Designing an antibody Fv against a TraR/DksA zinc finger protein

The target is a TraR/DksA C4-type zinc finger protein from Candidatus Daviesbacteria.

Target sequence: MDQQPSSGDPLNTLEKNLVTQLSQVKKQLEKLEHNDLLEQETLPEVIELGSFAWEADVRSGNQAVKANLMRIYLKIKDCLIKLKKGTYGLCEKCHKNISLERLAVLPTASTCAVCF

Starting heavy chain (HC) and light chain (LC), each numbered sequentially: VH: EVQLLESGGGLVQPGGSLRLSCAASGFTLIDFLINWVRQAPGKGLEWVSSINLRLGKTYYADSLKGRFTISRDNSKNTLYLQMNSLRAEDTAVYYCARATQQGLEIWGQGTLVTVSS VL: QSVLTQPPSASGTPGQRVTISCTGTSSLILDIDDFSWYQQLPGTAPKLLIYGSTYRPSGVPNRFSGSKSGTSASLAISGLRSEDFADYYCGTSDVGALAEVFGGGTRLEIK

In silico complex, binder last:
Amino acid sequence: MDQQPSSGDPLNTLEKNLVTQLSQVKKQLEKLEHNDLLEQETLPEVIELGSFAWEADVRSGNQAVKANLMRIYLKIKDCLIKLKKGTYGLCEKCHKNISLERLAVLPTASTCAVCF
Amino acid sequence: EVQLLESGGGLVQPGGSLRLSCAASGFTLIDFLINWVRQAPGKGLEWVSSINLRLGKTYYADSLKGRFTISRDNSKNTLYLQMNSLRAEDTAVYYCARATQQGLEIWGQGTLVTVSS
Amino acid sequence: QSVLTQPPSASGTPGQRVTISCTGTSSLILDIDDFSWYQQLPGTAPKLLIYGSTYRPSGVPNRFSGSKSGTSASLAISGLRSEDFADYYCGTSDVGALAEVFGGGTRLEIK
Repeated sequence: MDQQPSSGDPLNTLEKNLVTQLSQVKKQLEKLEHNDLLEQETLPEVIELGSFAWEADVRSGNQAVKANLMRIYLKIKDCLIKLKKGTYGLCEKCHKNISLERLAVLPTASTCAVCF
Repeated sequence: EVQLLESGGGLVQPGGSLRLSCAASGFTLIDFLINWVRQAPGKGLEWVSSINLRLGKTYYADSLKGRFTISRDNSKNTLYLQMNSLRAEDTAVYYCARATQQGLEIWGQGTLVTVSS
Repeated sequence: QSVLTQPPSASGTPGQRVTISCTGTSSLILDIDDFSWYQQLPGTAPKLLIYGSTYRPSGVPNRFSGSKSGTSASLAISGLRSEDFADYYCGTSDVGALAEVFGGGTRLEIK
């Protein structure tokens, strides 16, 4: 009997949501790259002495935000790879199923609560 | 011995339909991600579709969406590619291939589809 | 046009080393998975040579090797032999598009 995926499959809904989130995080990463480039090119000519300290704070904050966004991007990407391959929801350490409660709270979880 | 064998290719007129088969031996299709890949004469490889049979999830190249569908017959360990509204640009050798985690490790021999008046 | 660019041809002499490049557009740098490489001998189906950018399946000689840098991949063939005359394709997954992508292929000639 030939089979087609059903409409409204929870995994299909999760996949669509993750693709959207991946795109949104990518756009945020691109904005931060653009802002860093502009900051490098414009700053010395218009900034008072105190603003050098402010620039360092802004630059440091952008790098921390970039690092966190990249981490999130890679987690979403890994989840999408697993969804396509059929390994979504398996603990990477013990290879048992991750609980539904844990996945409901953290859909990108890669380890079960025991191996966490 | 692990094998895939495509069949069902042939000559069809534009606008027609054709159903390709991909029969597996030495393993069960339901356990693997299976891909259809096509190659027009003298051209490169083009991904057509993927199916995860256990989950029933299917993926299609955007240019083919709506015209091609994947189905299966588990009792025959066989996957099907239904091709509708065929166009001259669909002329190609069609391969089915079994995926590993990051590559297409087992390929069939291919079956030729010719769409011509 | 493929989003993965390969040179249309390459050549080498027996015993030499040849490399084949596969370059993705900069828009792919975050979206792609690792690379695979395929050998297609004349009149035959493709055969997997490299997966995970660098790994060889069982039965593939170690004179075939793969590498990756950013959105680019390279296949190296050392100790070139006449039976290496084939078309070579790179492939990857575009995770953001939920699609598989192949390069346009490189015909390797042995002179």

All structures and outcomes here are computed predictions, plausible but untested by experiment.

1. We begin with leucine in place of HC Lys57 and methionine in place of LC Val95. The pair ranks far lower than the starting design, which remains the current lead. Lys57 hydrogen-bonds to target Asn12 and forms a salt bridge with Glu15, while Val95 rests against target Lys77, Leu80 and Ile81. The variant cannot be placed reliably, perhaps because leucine lacks the charge or methionine fits poorly.

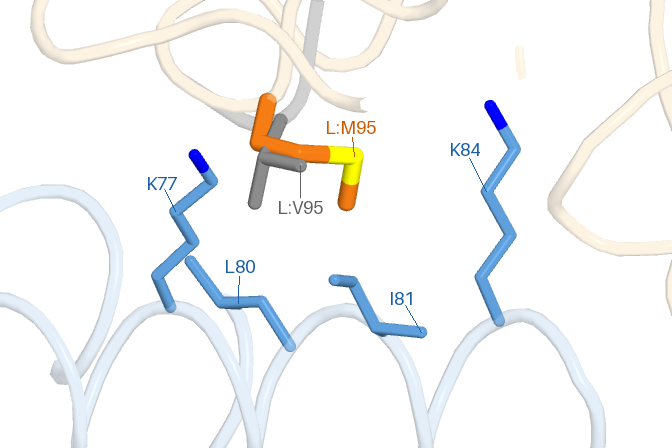
Methionine (orange) in place of LC Val95 (gray), with target Lys77, Leu80, Ile81 and Lys84 in blue. Here and below, any dashes link polar atoms that lie close in one sampled model; the text follows the consensus of the predictions, so the two can differ.

2. Next come alanine in place of HC Leu33 and arginine in place of HC Lys57. This is a predicted gain, and it becomes the current lead. Arginine keeps lysine's partners and adds a salt bridge to target Asp9 and packing against Leu11 and Asn12. Position 33 moves its contact from target Lys84 to Lys85, and HC Asn52 now engages target Leu83, Lys85 and Gly86. Arginine's broader charged group may help, as may the room alanine frees.

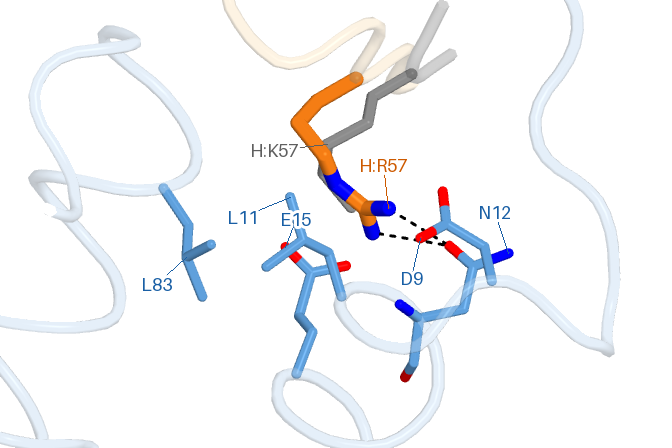
Arginine in place of HC Lys57, beside target Asp9, Leu11, Asn12 and Glu15.

3. With both edits carried forward, we try leucine in place of HC Arg54. It is expected to hurt greatly. This CDR-H2 arginine hydrogen-bonds to the target backbone at Gly86 and Tyr88, bonds to Asn97 and lies against Leu90. Leucine's side chain cannot donate hydrogen bonds, which probably explains why no dependable complex emerges.

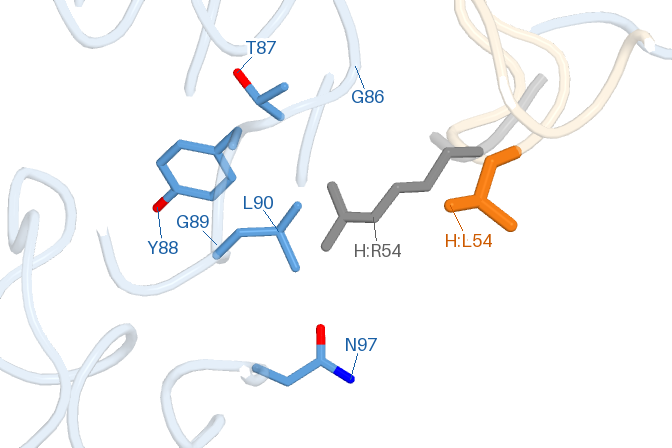
Leucine in place of HC Arg54, overlaid on the earlier pose near target Gly86, Tyr88, Leu90 and Asn97.

4. Now take aspartate in place of HC Ser50 and methionine in place of HC Thr58. The result is far inferior by the score. Ser50 only grazes target Lys84, and Thr58 only grazes target Gln3. The variant's placement is uncertain, and such faint contacts do not explain the loss.

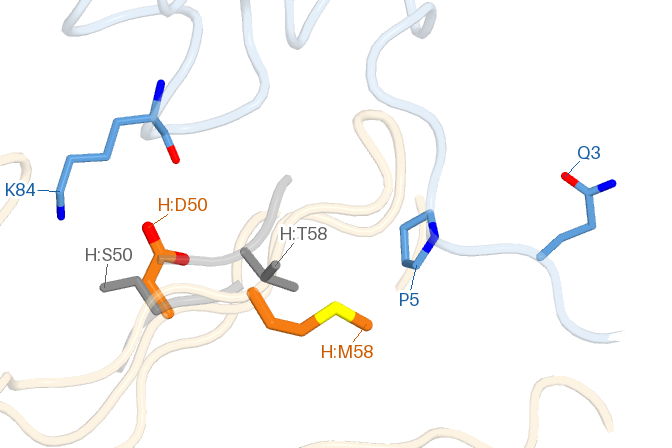
Methionine in place of HC Thr58 and aspartate in place of HC Ser50, with target Gln3, Pro5 and Lys84.

5. Aspartate in place of LC Glu100, in CDR-L3, ranks lower than the current lead. The salt bridge to target Lys84 survives, but the packing against that lysine goes. LC Leu98 also loses its backbone hydrogen bond to the lysine, while HC Ser50 gains a bond to it. Since the charge is unchanged, glutamate's extra reach seems to matter.

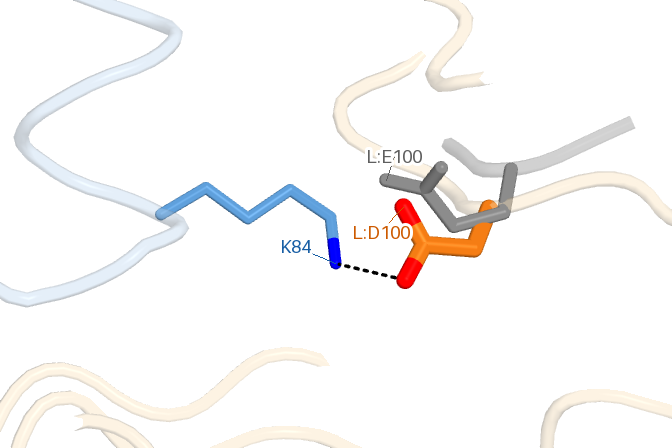
Aspartate in place of LC Glu100, beside target Lys84.

6. This trial puts asparagine in place of HC Ser50 and glutamate in place of LC Asp31. The predicted loss is large. Asp31, in CDR-L1, packs and pairs its charge with target Lys26 and hydrogen-bonds to Tyr73, whereas Ser50 hardly meets the target. A longer acid might upset that geometry, but with no trustworthy structure we cannot rule out the asparagine.

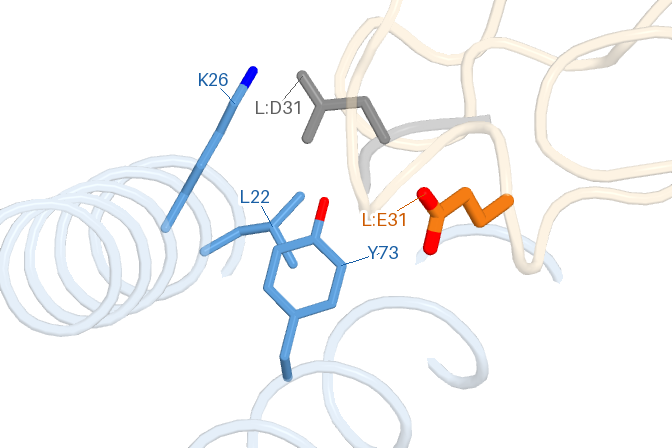
Glutamate in place of LC Asp31, overlaid on the earlier pose near target Leu22, Lys26 and Tyr73.

7. Aspartate in place of LC Ala99 is predicted to diminish binding sharply. Both side chains merely brush target Lys84, so the acid earns no salt bridge, and the antibody shifts on the target. The contacts leave the cause open, though an unpaired charge next to LC Glu100 could be costly.

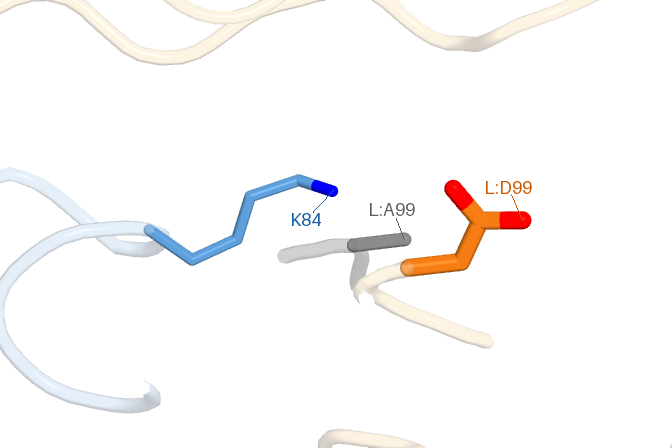
Aspartate in place of LC Ala99 near target Lys84, with the earlier binder overlaid on the new pose.

8. Back in CDR-H2, we have isoleucine in place of HC Arg54 and histidine in place of HC Arg57. Together they rank far lower. The edits remove the side chains that hold the target loop around Gly86 and pair with target Asp9 and Glu15, and no convincing arrangement appears. Isoleucine is nonpolar and histidine is shorter and mostly neutral, so either could be responsible.

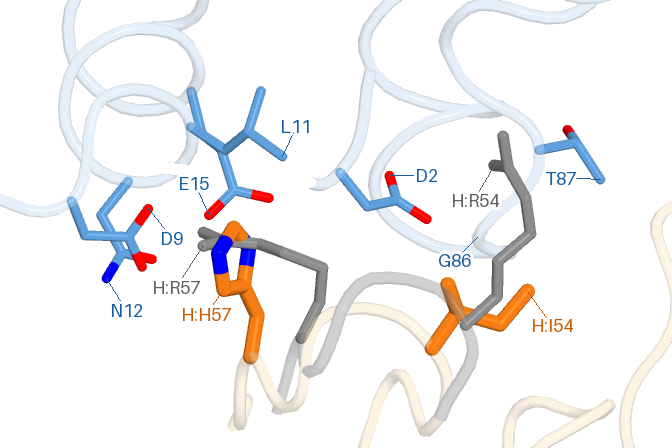
Histidine in place of HC Arg57 and isoleucine in place of HC Arg54, with target Asp9, Asn12, Glu15 and Gly86.

9. Histidine in place of HC Arg54, with arginine in place of HC Gln102, is expected to hurt badly. Neither new residue keeps a lasting contact, so Arg54's network and Gln102's light touch on target Lys85 disappear. The antibody moves: LC Ile29 meets target Lys26, while LC Leu30 and Asp31 lose their hydrogen bonds to target Tyr73. Given trial 3, losing Arg54 is the likelier cause.

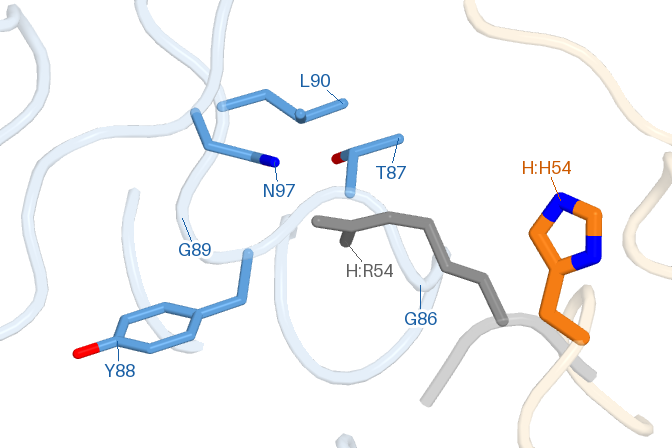
Histidine in place of HC Arg54, with target Gly86, Tyr88, Leu90 and Asn97.

10. In CDR-H1, phenylalanine in place of HC Ala33 brings a large predicted loss. Alanine sits against target Lys85, and with phenylalanine the model finds no reliable fit. The starting design accommodates leucine here, so a rigid aromatic ring may be more than the space allows.

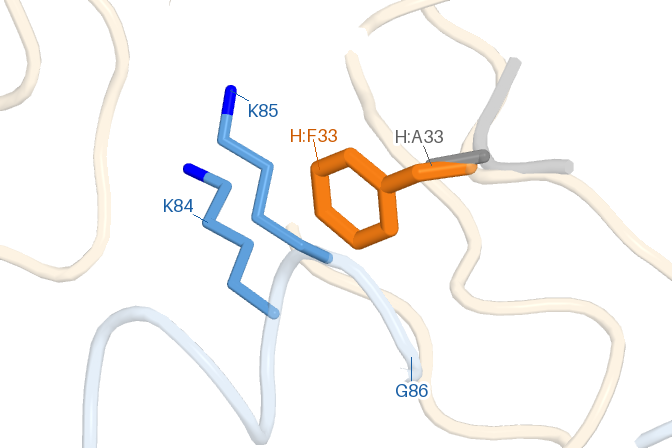
Phenylalanine in place of HC Ala33, overlaid on the earlier pose near target Lys84, Lys85 and Gly86.

11. Consider tyrosine in place of HC Gly56 and tryptophan in place of HC Arg57. By the score, this design is much inferior. Gly56 has no regular target partner, but Arg57 has salt bridges that tryptophan cannot make. The complex is poorly defined, and lost charge, added bulk or loss of glycine's backbone freedom could each contribute.

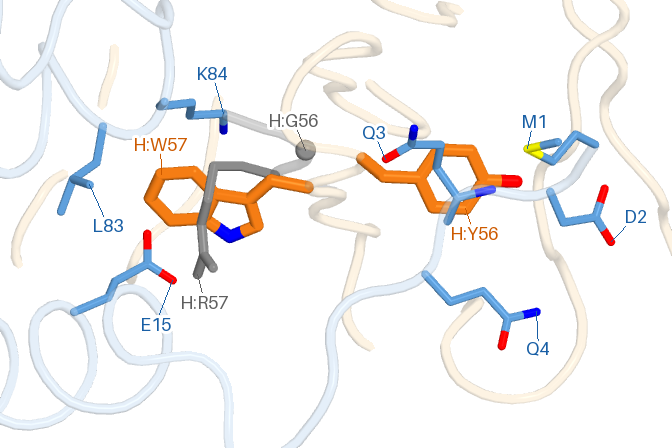
Tryptophan in place of HC Arg57 and tyrosine in place of HC Gly56, overlaid on the earlier pose near target Asp2, Gln3, Glu15 and Leu83.

12. Asparagine in place of HC Arg57 and valine in place of HC Tyr59 are predicted to diminish binding greatly. Both original residues hold target Glu15, arginine by a salt bridge and tyrosine by a hydrogen bond and packing. The tyrosine also leans on target Lys84. The variant has no credible placement, plausibly because the shorter, neutral replacements cannot sustain these contacts.

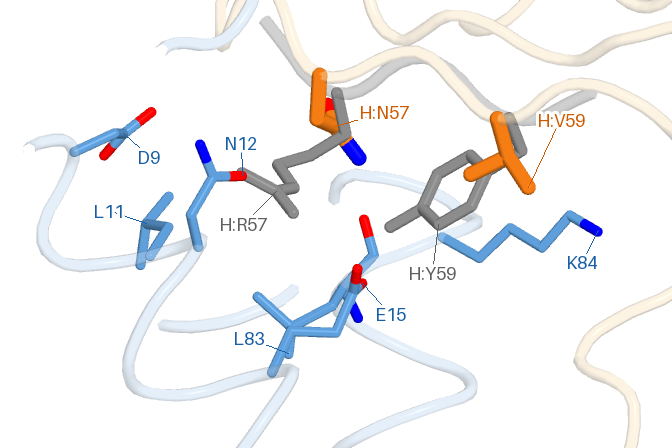
Asparagine in place of HC Arg57 and valine in place of HC Tyr59, overlaid on the earlier pose near target Asp9, Asn12, Glu15 and Lys84.

13. We turn to phenylalanine in place of LC Asp31 and alanine in place of LC Val95. The design ranks far lower. Phenylalanine cannot reproduce the polar bonds to target Lys26 and Tyr73, and alanine offers less surface to target Lys77, Leu80 and Ile81. Either could matter, but the structure is too uncertain to say.

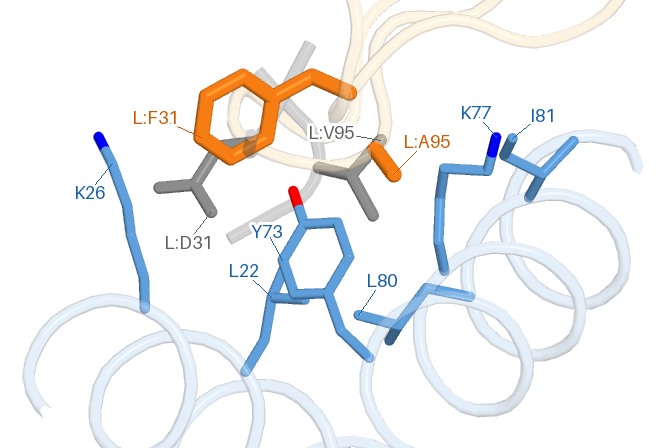
Alanine in place of LC Val95 and phenylalanine in place of LC Asp31, with target Lys26, Tyr73, Lys77, Leu80 and Ile81.

14. In CDR-H3, aspartate in place of HC Ala99 is expected to help, and this design becomes the current lead. Alanine makes no consistent contact, whereas aspartate lies against target Lys85 and forms a salt bridge with it, the probable source of the gain. Around target Lys84, HC Ser50 gains a hydrogen bond, LC Leu98 loses its backbone bond and LC Glu100 loses its packing. Similar changes accompany the loss in trial 5, so they seem not to decide the outcome alone.

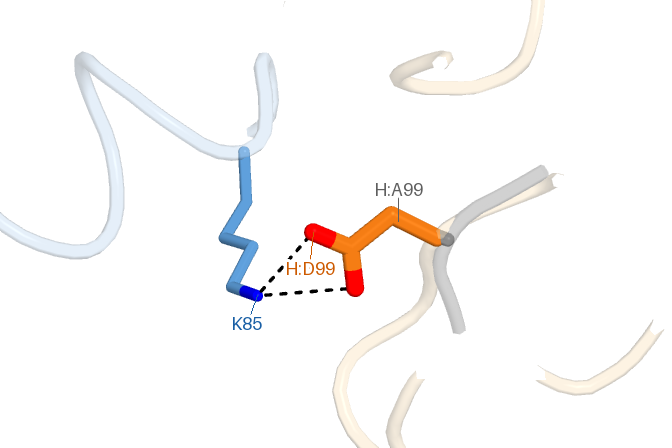
Aspartate in place of HC Ala99, beside target Lys85.

15. Keeping that aspartate, we try isoleucine in place of HC Ser50 and glutamine in place of LC Ile32. The design ranks about level, and the current lead stays. Isoleucine trades serine's hydrogen bond to target Lys84 for packing, while glutamine keeps the backbone bond to target Lys77 and reaches Leu74. LC Ile29, Asp33 and Ala99 gain contacts with target Leu29, Lys77 and Lys84 respectively, but LC Ser27 and Leu30 lose backbone hydrogen bonds. The gains and losses appear to cancel.

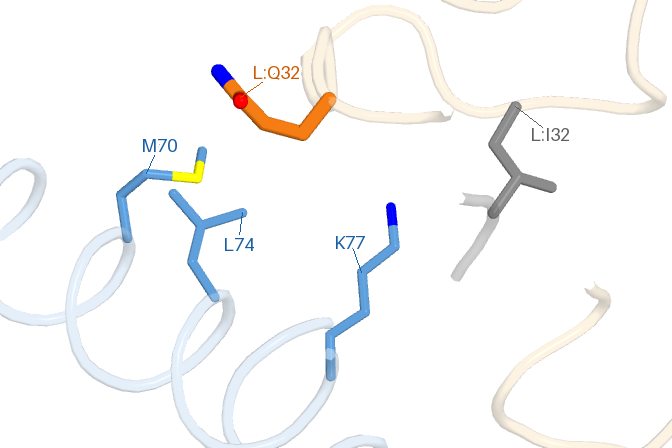
Glutamine in place of LC Ile32 near target Met70, Leu74 and Lys77, with the earlier binder overlaid on the new pose.

The best design overall comes from trial 14, with alanine in place of HC Leu33, arginine in place of HC Lys57 and aspartate in place of HC Ala99. It ranks far higher than the start, and its interface is predicted with confidence.

Final sequences: VH: EVQLLESGGGLVQPGGSLRLSCAASGFTLIDFAINWVRQAPGKGLEWVSSINLRLGRTYYADSLKGRFTISRDNSKNTLYLQMNSLRAEDTAVYYCARDTQQGLEIWGQGTLVTVSS VL: QSVLTQPPSASGTPGQRVTISCTGTSSLILDIDDFSWYQQLPGTAPKLLIYGSTYRPSGVPNRFSGSKSGTSASLAISGLRSEDFADYYCGTSDVGALAEVFGGGTRLEIK

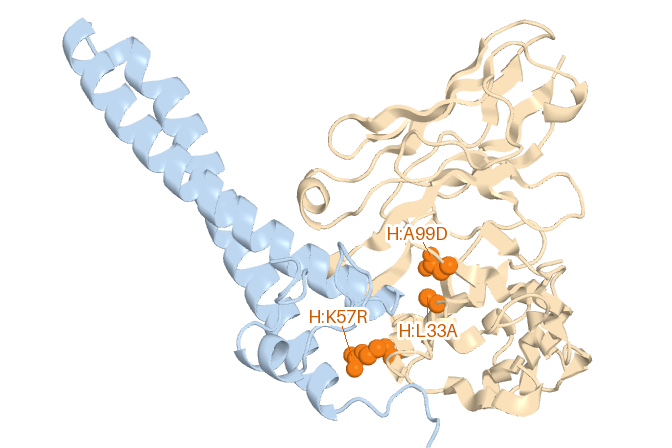
The final complex, with the target pale blue, the binder pale orange and the side chains that differ from the start as orange spheres.

So what does this target want? The predictions favor charges that reach a partner: arginine at HC 57 for target Glu15, aspartate at HC 99 for target Lys85, glutamate at LC 100 for target Lys84 and, judging only from paired edits, aspartate at LC 31 for target Lys26. They also favor arginine at HC 54, which joins HC Asn52 in hydrogen-bonding to the target backbone between Leu83 and Tyr88.

Around these, the modelled interface uses nonpolar and aromatic packing. HC Leu55 meets target Leu11, Leu83 and Tyr88, HC Tyr59 covers target Glu15 and Lys84, and LC Leu30, Val95 and Leu98 lie along the target's helices. Alanine suits HC 33, although its benefit is never separated from that of HC Arg57.

The predictions argue against replacing HC Arg54, putting phenylalanine at HC 33, shortening LC Glu100 or adding an acid at LC 99, where it finds no salt bridge. Every design without a positive charge at HC 57 also ranks far lower, though each carries another edit.